The binder covered a largely helical surface of an archaeal ribbon-helix-helix protein containing a CopG domain. Most of this surface was a long stripe of aliphatic side chains bordered by charged residues, with a smaller patch contributed by an earlier stretch of the chain.

Target sequence: MTTQINVKLEEQLLREVDALTKVLHISRSEWLRNKIAYAVKEEALHLREAIVMEYARGHITEEELEELLGADAEDVEYILRKVQEGKGRVDEMLKKCNI

Starting design, an 85-residue minibinder: SSMRRILFRLLEVYIRLERAVQFGASSEFKRLREIVDKVPDLSIEVAAALAAAKGGPIDPELVRRFQEAIQALHDFVRRVERASQ

Structure prediction before any mutation:
């Protein structure tokens, strides 16, 4: 399933894109789609630590984590949930160990 | 007390697991899941020992076993962290 967005580009940049896509024998849309997909994957990989941290802080949702990390999101969700549960148990034991 | 030190050490394992998932390569997440599944068993044993002692001394052999188990988990998490760098 695909959807559409509209982005305004400076005329000179658009002319450069048109020149490149002509050399590559692909459409403007195909070139842009590929570049955006690649850029998103590269940024997600580069920002992996920040993404996991923002999820752990509750600033991004499980759905957003899944979109950014793909298959790895399930493992991250599981590990962080178990860590949070374990920290809670240890904190309770420390309160009871008042010596 | 030796049990408070054991509990802080166990807490350190959880903190390092949290960091390891942030820095880990995706191939290491299955190993991290294995570690995180084993740590609750140890925490249950520690809780049972605390309850049985009721504020009194805990068997030194049991304390030693807990310290060894926690150190092994800590070392395992550190190996996963280093492998992902």
């Amino acid at each position: 399933m695909t959807t559409q967005i509209n982005v305004k580009l400076e005329e000179q940049l658009l002319r450069e894109v048109d020149a490149l896509t002509k050399v590559l024998h692909i459409s403007r849309s195909e070139w842009l789609r590929n570049k955006i997909a690649y850029a998103v994957k590269e940024e997600a990989l580069h920002l992996r630590e920040a993404i996991v941290m923002e999820y752990a802080r509750g600033h991004i949702t499980e759905e957003e984590l899944e979109e950014l990390l793909g298959a790895d999101a399930e493992d991250v969700e599981y590990i962080l949930r178990k860590v949070q549960e374990g920290k809670g148990r240890v904190d309770e034991m420390l309160k009871k160990c008042n010596i | 007390s030796s049990m408070r030190r054991i509990l802080f050490r166990l807490l350190e394992v959880y903190i390092r697991l949290e960091r390891a998932v942030q820095f880990g390569a995706s191939s290491e997440f299955k190993r991290l899941r294995e570690i995180v599944d084993k740590v609750p068993d140890l925490s249950i044993e520690v809780a049972a020992a605390l309850a049985a002692a009721k504020g009194g001394p805990i068997d030194p052999e049991l304390v030693r076993r807990f310290q060894e188990a926690i150190q092994a988990l800590h070392d395992f998490v550190r190996r996963v962290e280093r492998a992902s760098q």

Every structure and every effect on binding described here was computed rather than measured.

The binder's first helix ran along the target from Val76 to Cys97 and reached the smaller patch at Glu49, Val52 and Met53. Its second helix lay against the target from Asp72 to Met93. Each variant was made from, and compared with, the working design, meaning the best one up to that point.

## Ser26His

In the model, Ser26His appeared to leave the binder far worse at binding the target. Ser26, early in the second helix, had only grazed the target's Arg48 and Asp72, and the variant could not be placed reliably. An imidazole may have been too bulky for this corner.

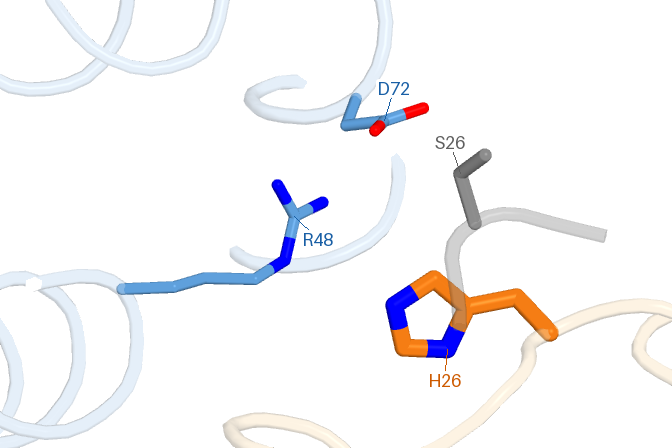
Ser26His is overlaid on the earlier pose near target Arg48 and Asp72, with the old side chain gray, the new one orange and target residues blue. These views use one predicted model apiece and draw its polar contacts as dashes; the text counts only contacts that most of the models share.

## Tyr14Leu/Glu18Ile

The Tyr14Leu/Glu18Ile variant was assessed next, and its predicted binding was much weaker than the working design's. On the first helix, Tyr14 had covered the target's Val83, Gly86 and Val90, while Glu18 formed a salt bridge with its Lys87. No dependable pose emerged. Losing a broad ring over the glycine, losing the charge, or both could have been responsible.

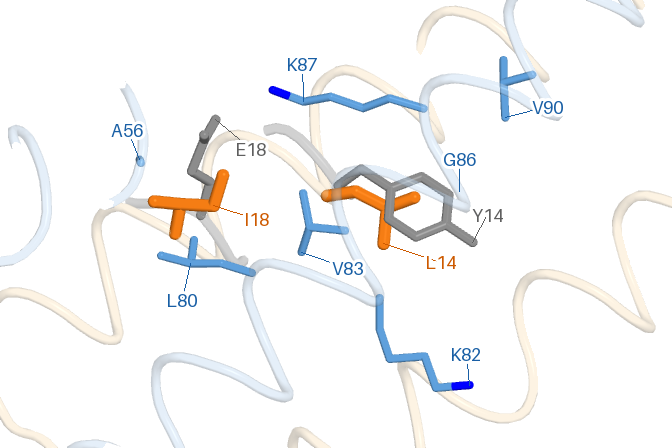
Tyr14Leu/Glu18Ile is overlaid on the earlier pose beside target Val83, Gly86, Lys87 and Val90.

## Glu18Ala

For the binder carrying Glu18Ala, modelled association was disfavored relative to the working design. Alanine could not pair with the target's Lys87, and the binder's placement became uncertain. Even with Tyr14 intact, then, the glutamate seemed to matter, probably through its charge and reach.

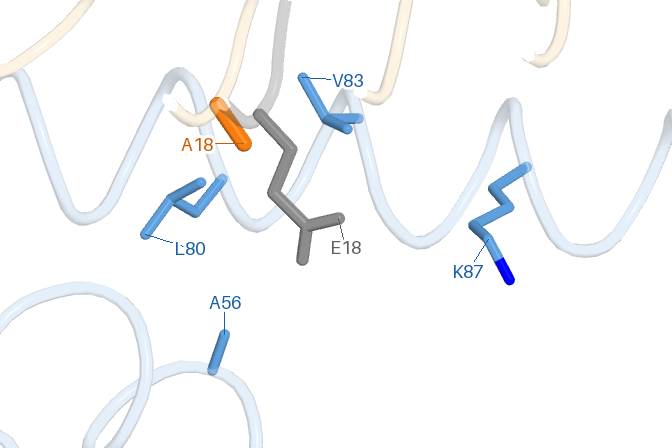
Glu18Ala is shown with target Leu80, Val83 and Lys87.

## Ser1Lys/Asp37Met

Ser1Lys/Asp37Met left the binder far worse at binding in the model. The terminal Ser1 had merely brushed the target's Cys97, whereas Asp37, on the second helix, lay against and hydrogen-bonded to its Tyr78. Methionine is a poor substitute in such a bond, but with paired mutations and no reliable pose, the cause remained open.

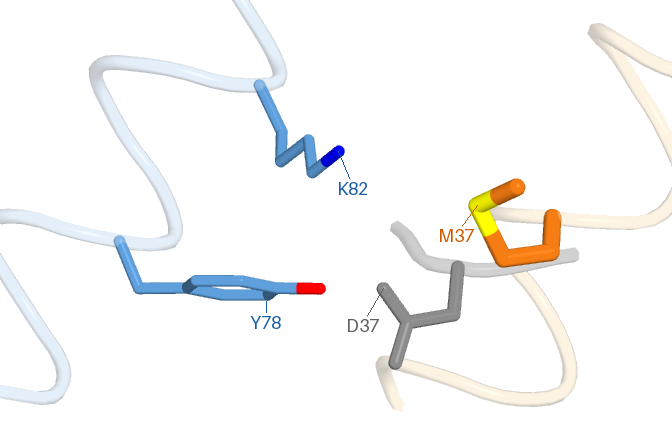
Asp37Met is overlaid on the earlier pose near target Tyr78 and Lys82.

## Arg4Tyr/Leu11Phe

The Arg4Tyr/Leu11Phe variant had much weaker computed binding than the working design. On the first helix, Arg4 had rested on the target's Cys97 and Leu11 on its Lys87. Rigid rings may have fitted less readily, though the complex was too uncertain to implicate either one.

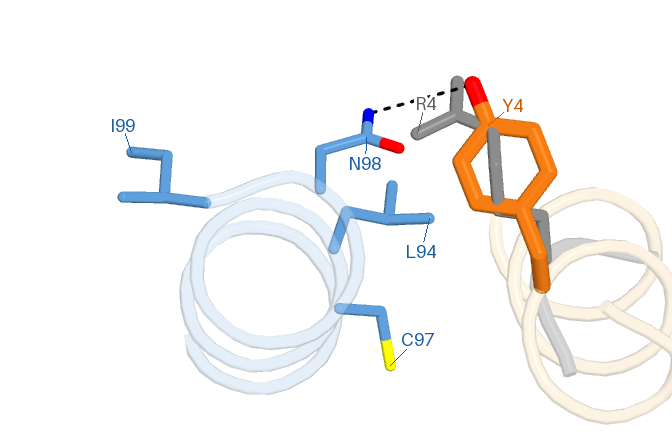
Arg4Tyr is shown with target Leu94, Cys97, Asn98 and Ile99.

## Arg4Phe

With Arg4Phe alone, predicted association was strongly disfavored. A flexible, charged side chain beside the target's Cys97 became a rigid, nonpolar one, and no convincing pose remained. Together with the previous variant, this suggested that binder position 4 tolerated aromatic rings poorly.

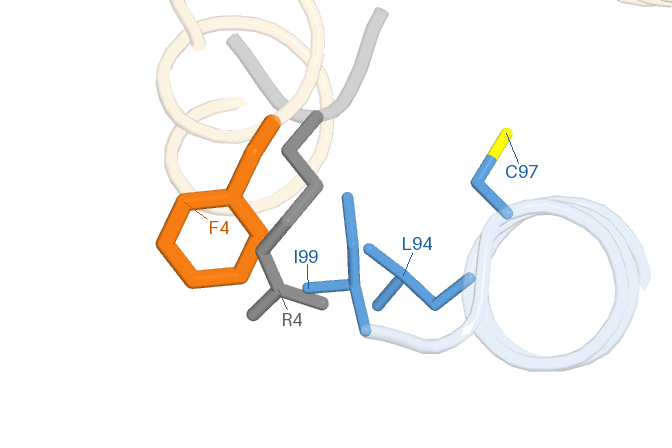
Arg4Phe is shown with target Leu94, Cys97 and Ile99.

## Met3Trp

In the model, Met3Trp appeared to make binding far worse. Met3, near the start of the first helix, had made only glancing contact with the target's Cys97. The indole may have crowded this end of the interface, but without a trustworthy pose the contacts offered no explanation.

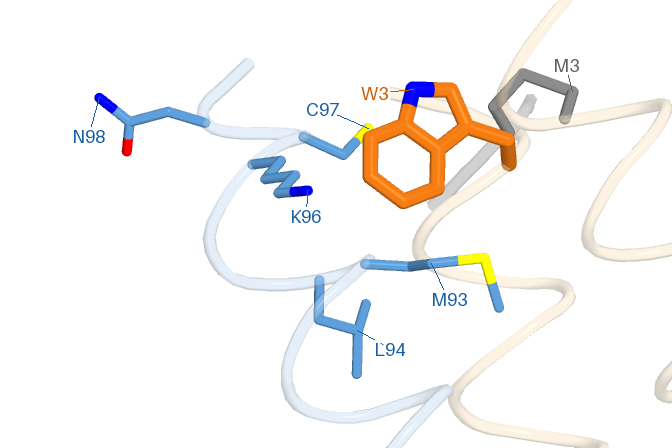
Met3Trp is overlaid on the earlier pose near target Met93, Leu94 and Cys97.

## Phe29Tyr

Predicted binding of the Phe29Tyr variant was much weaker than that of the working design, still the starting sequence. Phe29, on the second helix, had sat against the target's Asp72, Asp75 and Val76. The variant's placement was unresolved; perhaps the added hydroxyl lacked room, or could not reach a hydrogen-bond partner despite the nearby carboxylates.

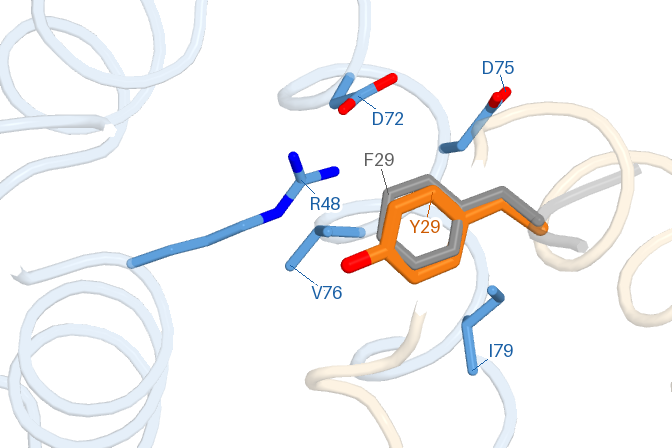
Phe29Tyr is shown with target Asp72, Asp75, Val76 and Ile79.

## Gln22Ala/His74Asp

For the binder carrying Gln22Ala/His74Asp, computed association was favored, and this became the working design. Gln22, near the end of the first helix, had leaned on the target's Val52 and Met53. Ala22 instead met target Glu49 and Val52 and made a backbone hydrogen bond to Arg48. Elsewhere, binder Val46 replaced Leu50 against target Met93, and binder Phe29 lost touch with target Val76.

A smaller side chain plausibly let the backbone approach more closely. Binder position 74, on the third helix, made no persistent target contact in either form, but neither mutation was tested alone.

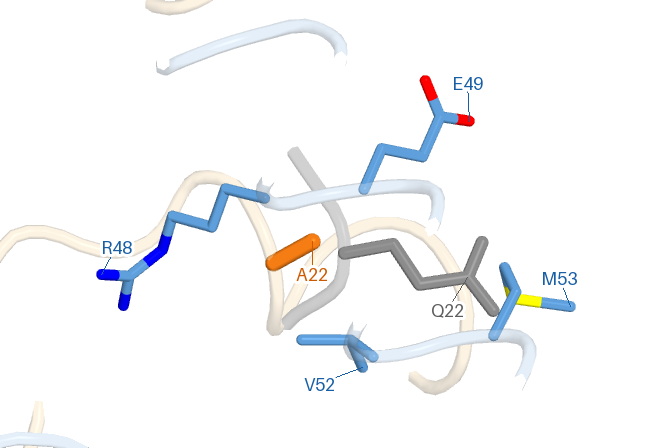
Gln22Ala is shown with target Arg48, Glu49, Val52 and Met53.

## Leu17Met

Leu17Met left the binder far worse at binding in the model. Leu17, on the first helix, had spanned the target's Ile79 and Val83, whereas methionine kept only Val83. Branched leucine apparently filled this part of the stripe better than a linear chain.

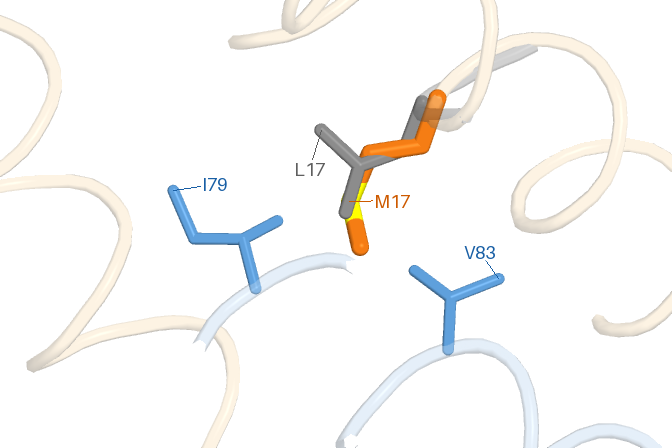
Leu17Met is shown with target Ile79 and Val83.

## Leu10Phe

The Leu10Phe variant was predicted to bind more weakly than the working design. Both side chains reached from the first helix to the target's Val90, and binder Phe29 even gained contact with target Ile79. The contacts did not account for the decline.

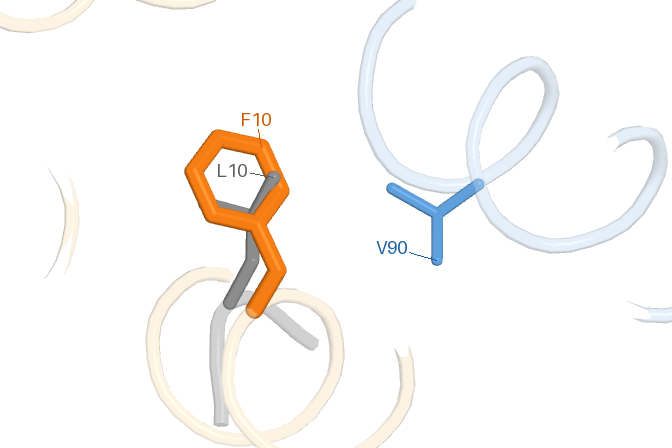
Leu10Phe is shown with target Val90.

## Pro40Asp

With Pro40Asp, modelled association was favored over the working design, and the mutation was kept. Pro40 had scarcely reached the target's Arg89, while aspartate formed salt bridges with its Lys82 and Arg89. In addition, binder Ser43 hydrogen-bonded to that arginine, and binder Val36 and Leu50 settled against target Ile79 and Met93, respectively.

The charge pairing presumably outweighed repulsion from the target's nearby Glu85. Removing a proline may also have steadied the second helix.

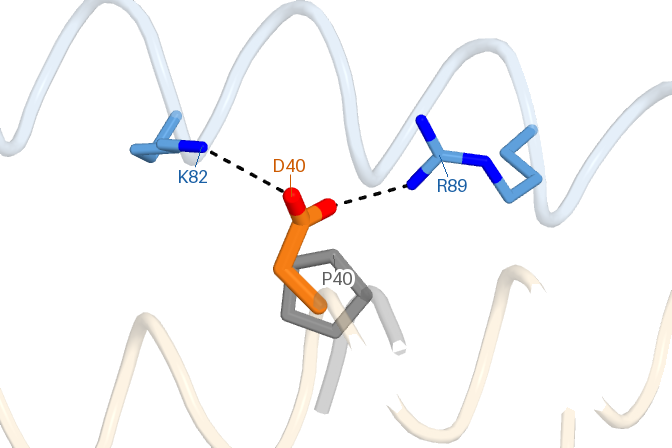
Pro40Asp is shown with target Lys82 and Arg89.

## Leu7Met

In the model, Leu7Met left binding no better or worse, and it was not retained. Either side chain joined the first helix to the target's Val90, Met93 and Leu94, as befits hydrophobic residues of similar size. New contacts from binder Met3, Arg4 and Leu50 to target Ile99 brought no evident benefit.

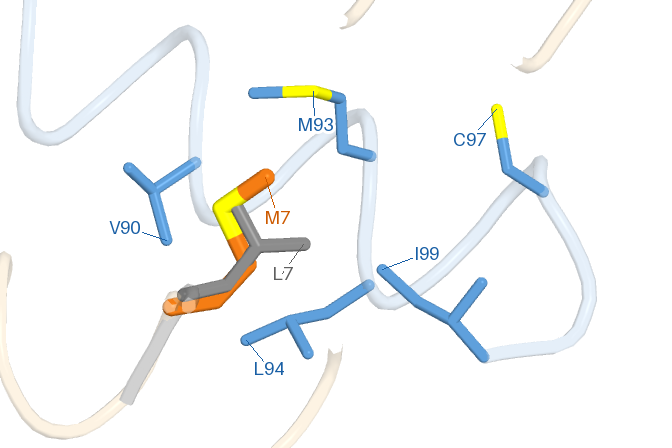
Leu7Met is shown with target Val90, Met93, Leu94 and Ile99.

## Gly24Val

The Gly24Val variant had stronger predicted binding than the working design and replaced it. In the loop between the first and second helices, valine only skimmed the target's Arg48, as glycine had, so direct contact did not explain the gain. Binder Phe29 did return to target Val76, possibly because a stiffer loop seated the second helix better.

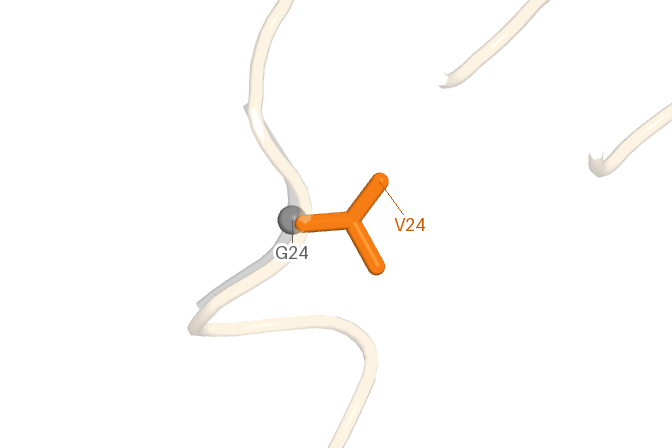
Gly24Val is shown with no target residue close enough to draw.

## Asp37Pro/Leu50Val

For the binder carrying Asp37Pro/Leu50Val, computed association was disfavored. Proline gave up the hydrogen bond and most of the packing with the target's Tyr78, while the shorter valine left its Met93 and just brushed Cys97. Among other shifts, binder Ala22 lost its backbone bond to target Arg48. Both mutations are also less suited to a helix, so either could have unsettled the second one.

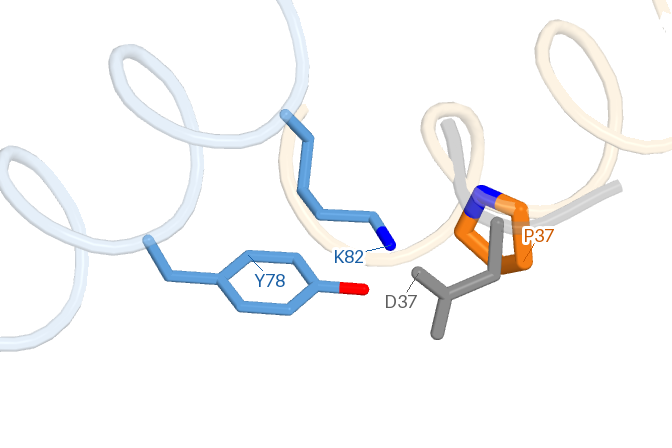
Asp37Pro is shown with target Tyr78 and Lys82.

## Val21Met

Val21Met appeared to make binding worse in the model. Methionine retained the first-helix valine's contacts with the target's Val76, Ile79 and Leu80, and binder Glu18 and Arg33 added packing nearby. Lost contacts were therefore no explanation; compact valine may simply have fitted better.

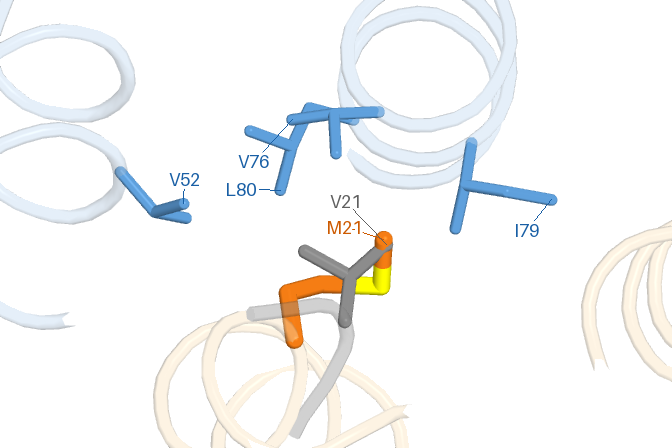
Val21Met is shown with target Val52, Val76, Ile79 and Leu80.

## Leu11Phe

Predicted binding of the Leu11Phe variant was on par with the working design, which stayed unchanged. The ring kept contact with the target's Lys87 and added Val90, while binder Ser43 lost its hydrogen bond to target Arg89. This tolerance pointed toward Arg4Tyr as the liability in the earlier pair, although the background had since changed.

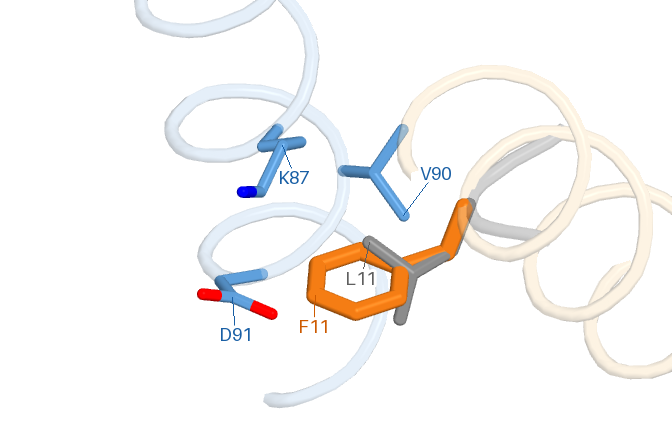
Leu11Phe is shown with target Lys87, Val90 and Asp91.

## Val21Leu/Ala22Glu

With Val21Leu/Ala22Glu, modelled association was disfavored relative to the working design. Leucine kept valine's partners and added the target's Val52. Glutamate lay against target Met53, surrendering alanine's packing with Arg48, Glu49 and Val52 and its backbone hydrogen bond. Binder Leu17 also left target Ile79 and Val83. Added bulk may have displaced the first helix, or the new charge may have repelled target Glu49; the effects could not be separated.

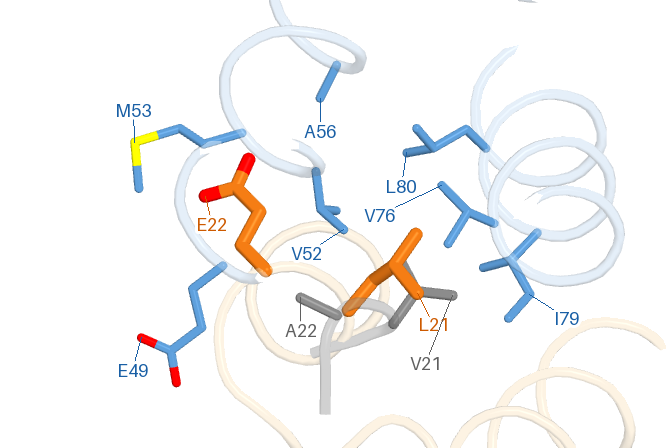
Val21Leu/Ala22Glu is shown with target Glu49, Val52, Met53, Val76, Ile79 and Leu80.

## The final design

The best design carried Gln22Ala/Gly24Val/Pro40Asp/His74Asp. Its interface was modelled with confidence, and its predicted binding was far better than that of the starting design.

Final sequence: SSMRRILFRLLEVYIRLERAVAFVASSEFKRLREIVDKVDDLSIEVAAALAAAKGGPIDPELVRRFQEAIQALDDFVRRVERASQ

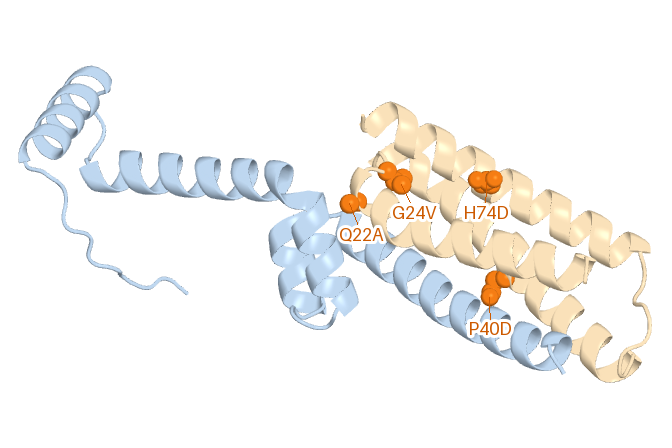
The final complex is shown with the target pale blue, the binder pale orange and side chains that differ from the start as orange spheres.

## What this target wants

The predictions favored closely fitted hydrophobic side chains along the target's stripe from Val76 to Leu94. The binder supplied Leu7, Leu10, Tyr14, Leu17 and Val21 from its first helix, and Phe29 and Leu50 from its second. Methionine at binder position 7 and phenylalanine at 11 were tolerated without gain.

Along the borders, the models favored complementary polar groups: binder Glu18 with target Lys87, binder Asp37 with target Tyr78, and binder Asp40 with target Lys82 and Arg89. Binder Arg33 also paired with target Asp75, though it was never varied. Around the binder's turn, the preferred residues were alanine at 22 (introduced together with Asp74), valine at 24 and serine at 26, which ended up hydrogen-bonded to target Asp72.

The predictions argued against aromatic rings at binder positions 3, 4, 10 and 26, tyrosine at 29, methionine at 17 or 21, and removing the acid at 18. Paired mutations that replaced Tyr14 or Asp37, or enlarged residues 21 and 22, also fared poorly. On this surface, matching shape and charge appeared to count for more than adding bulk.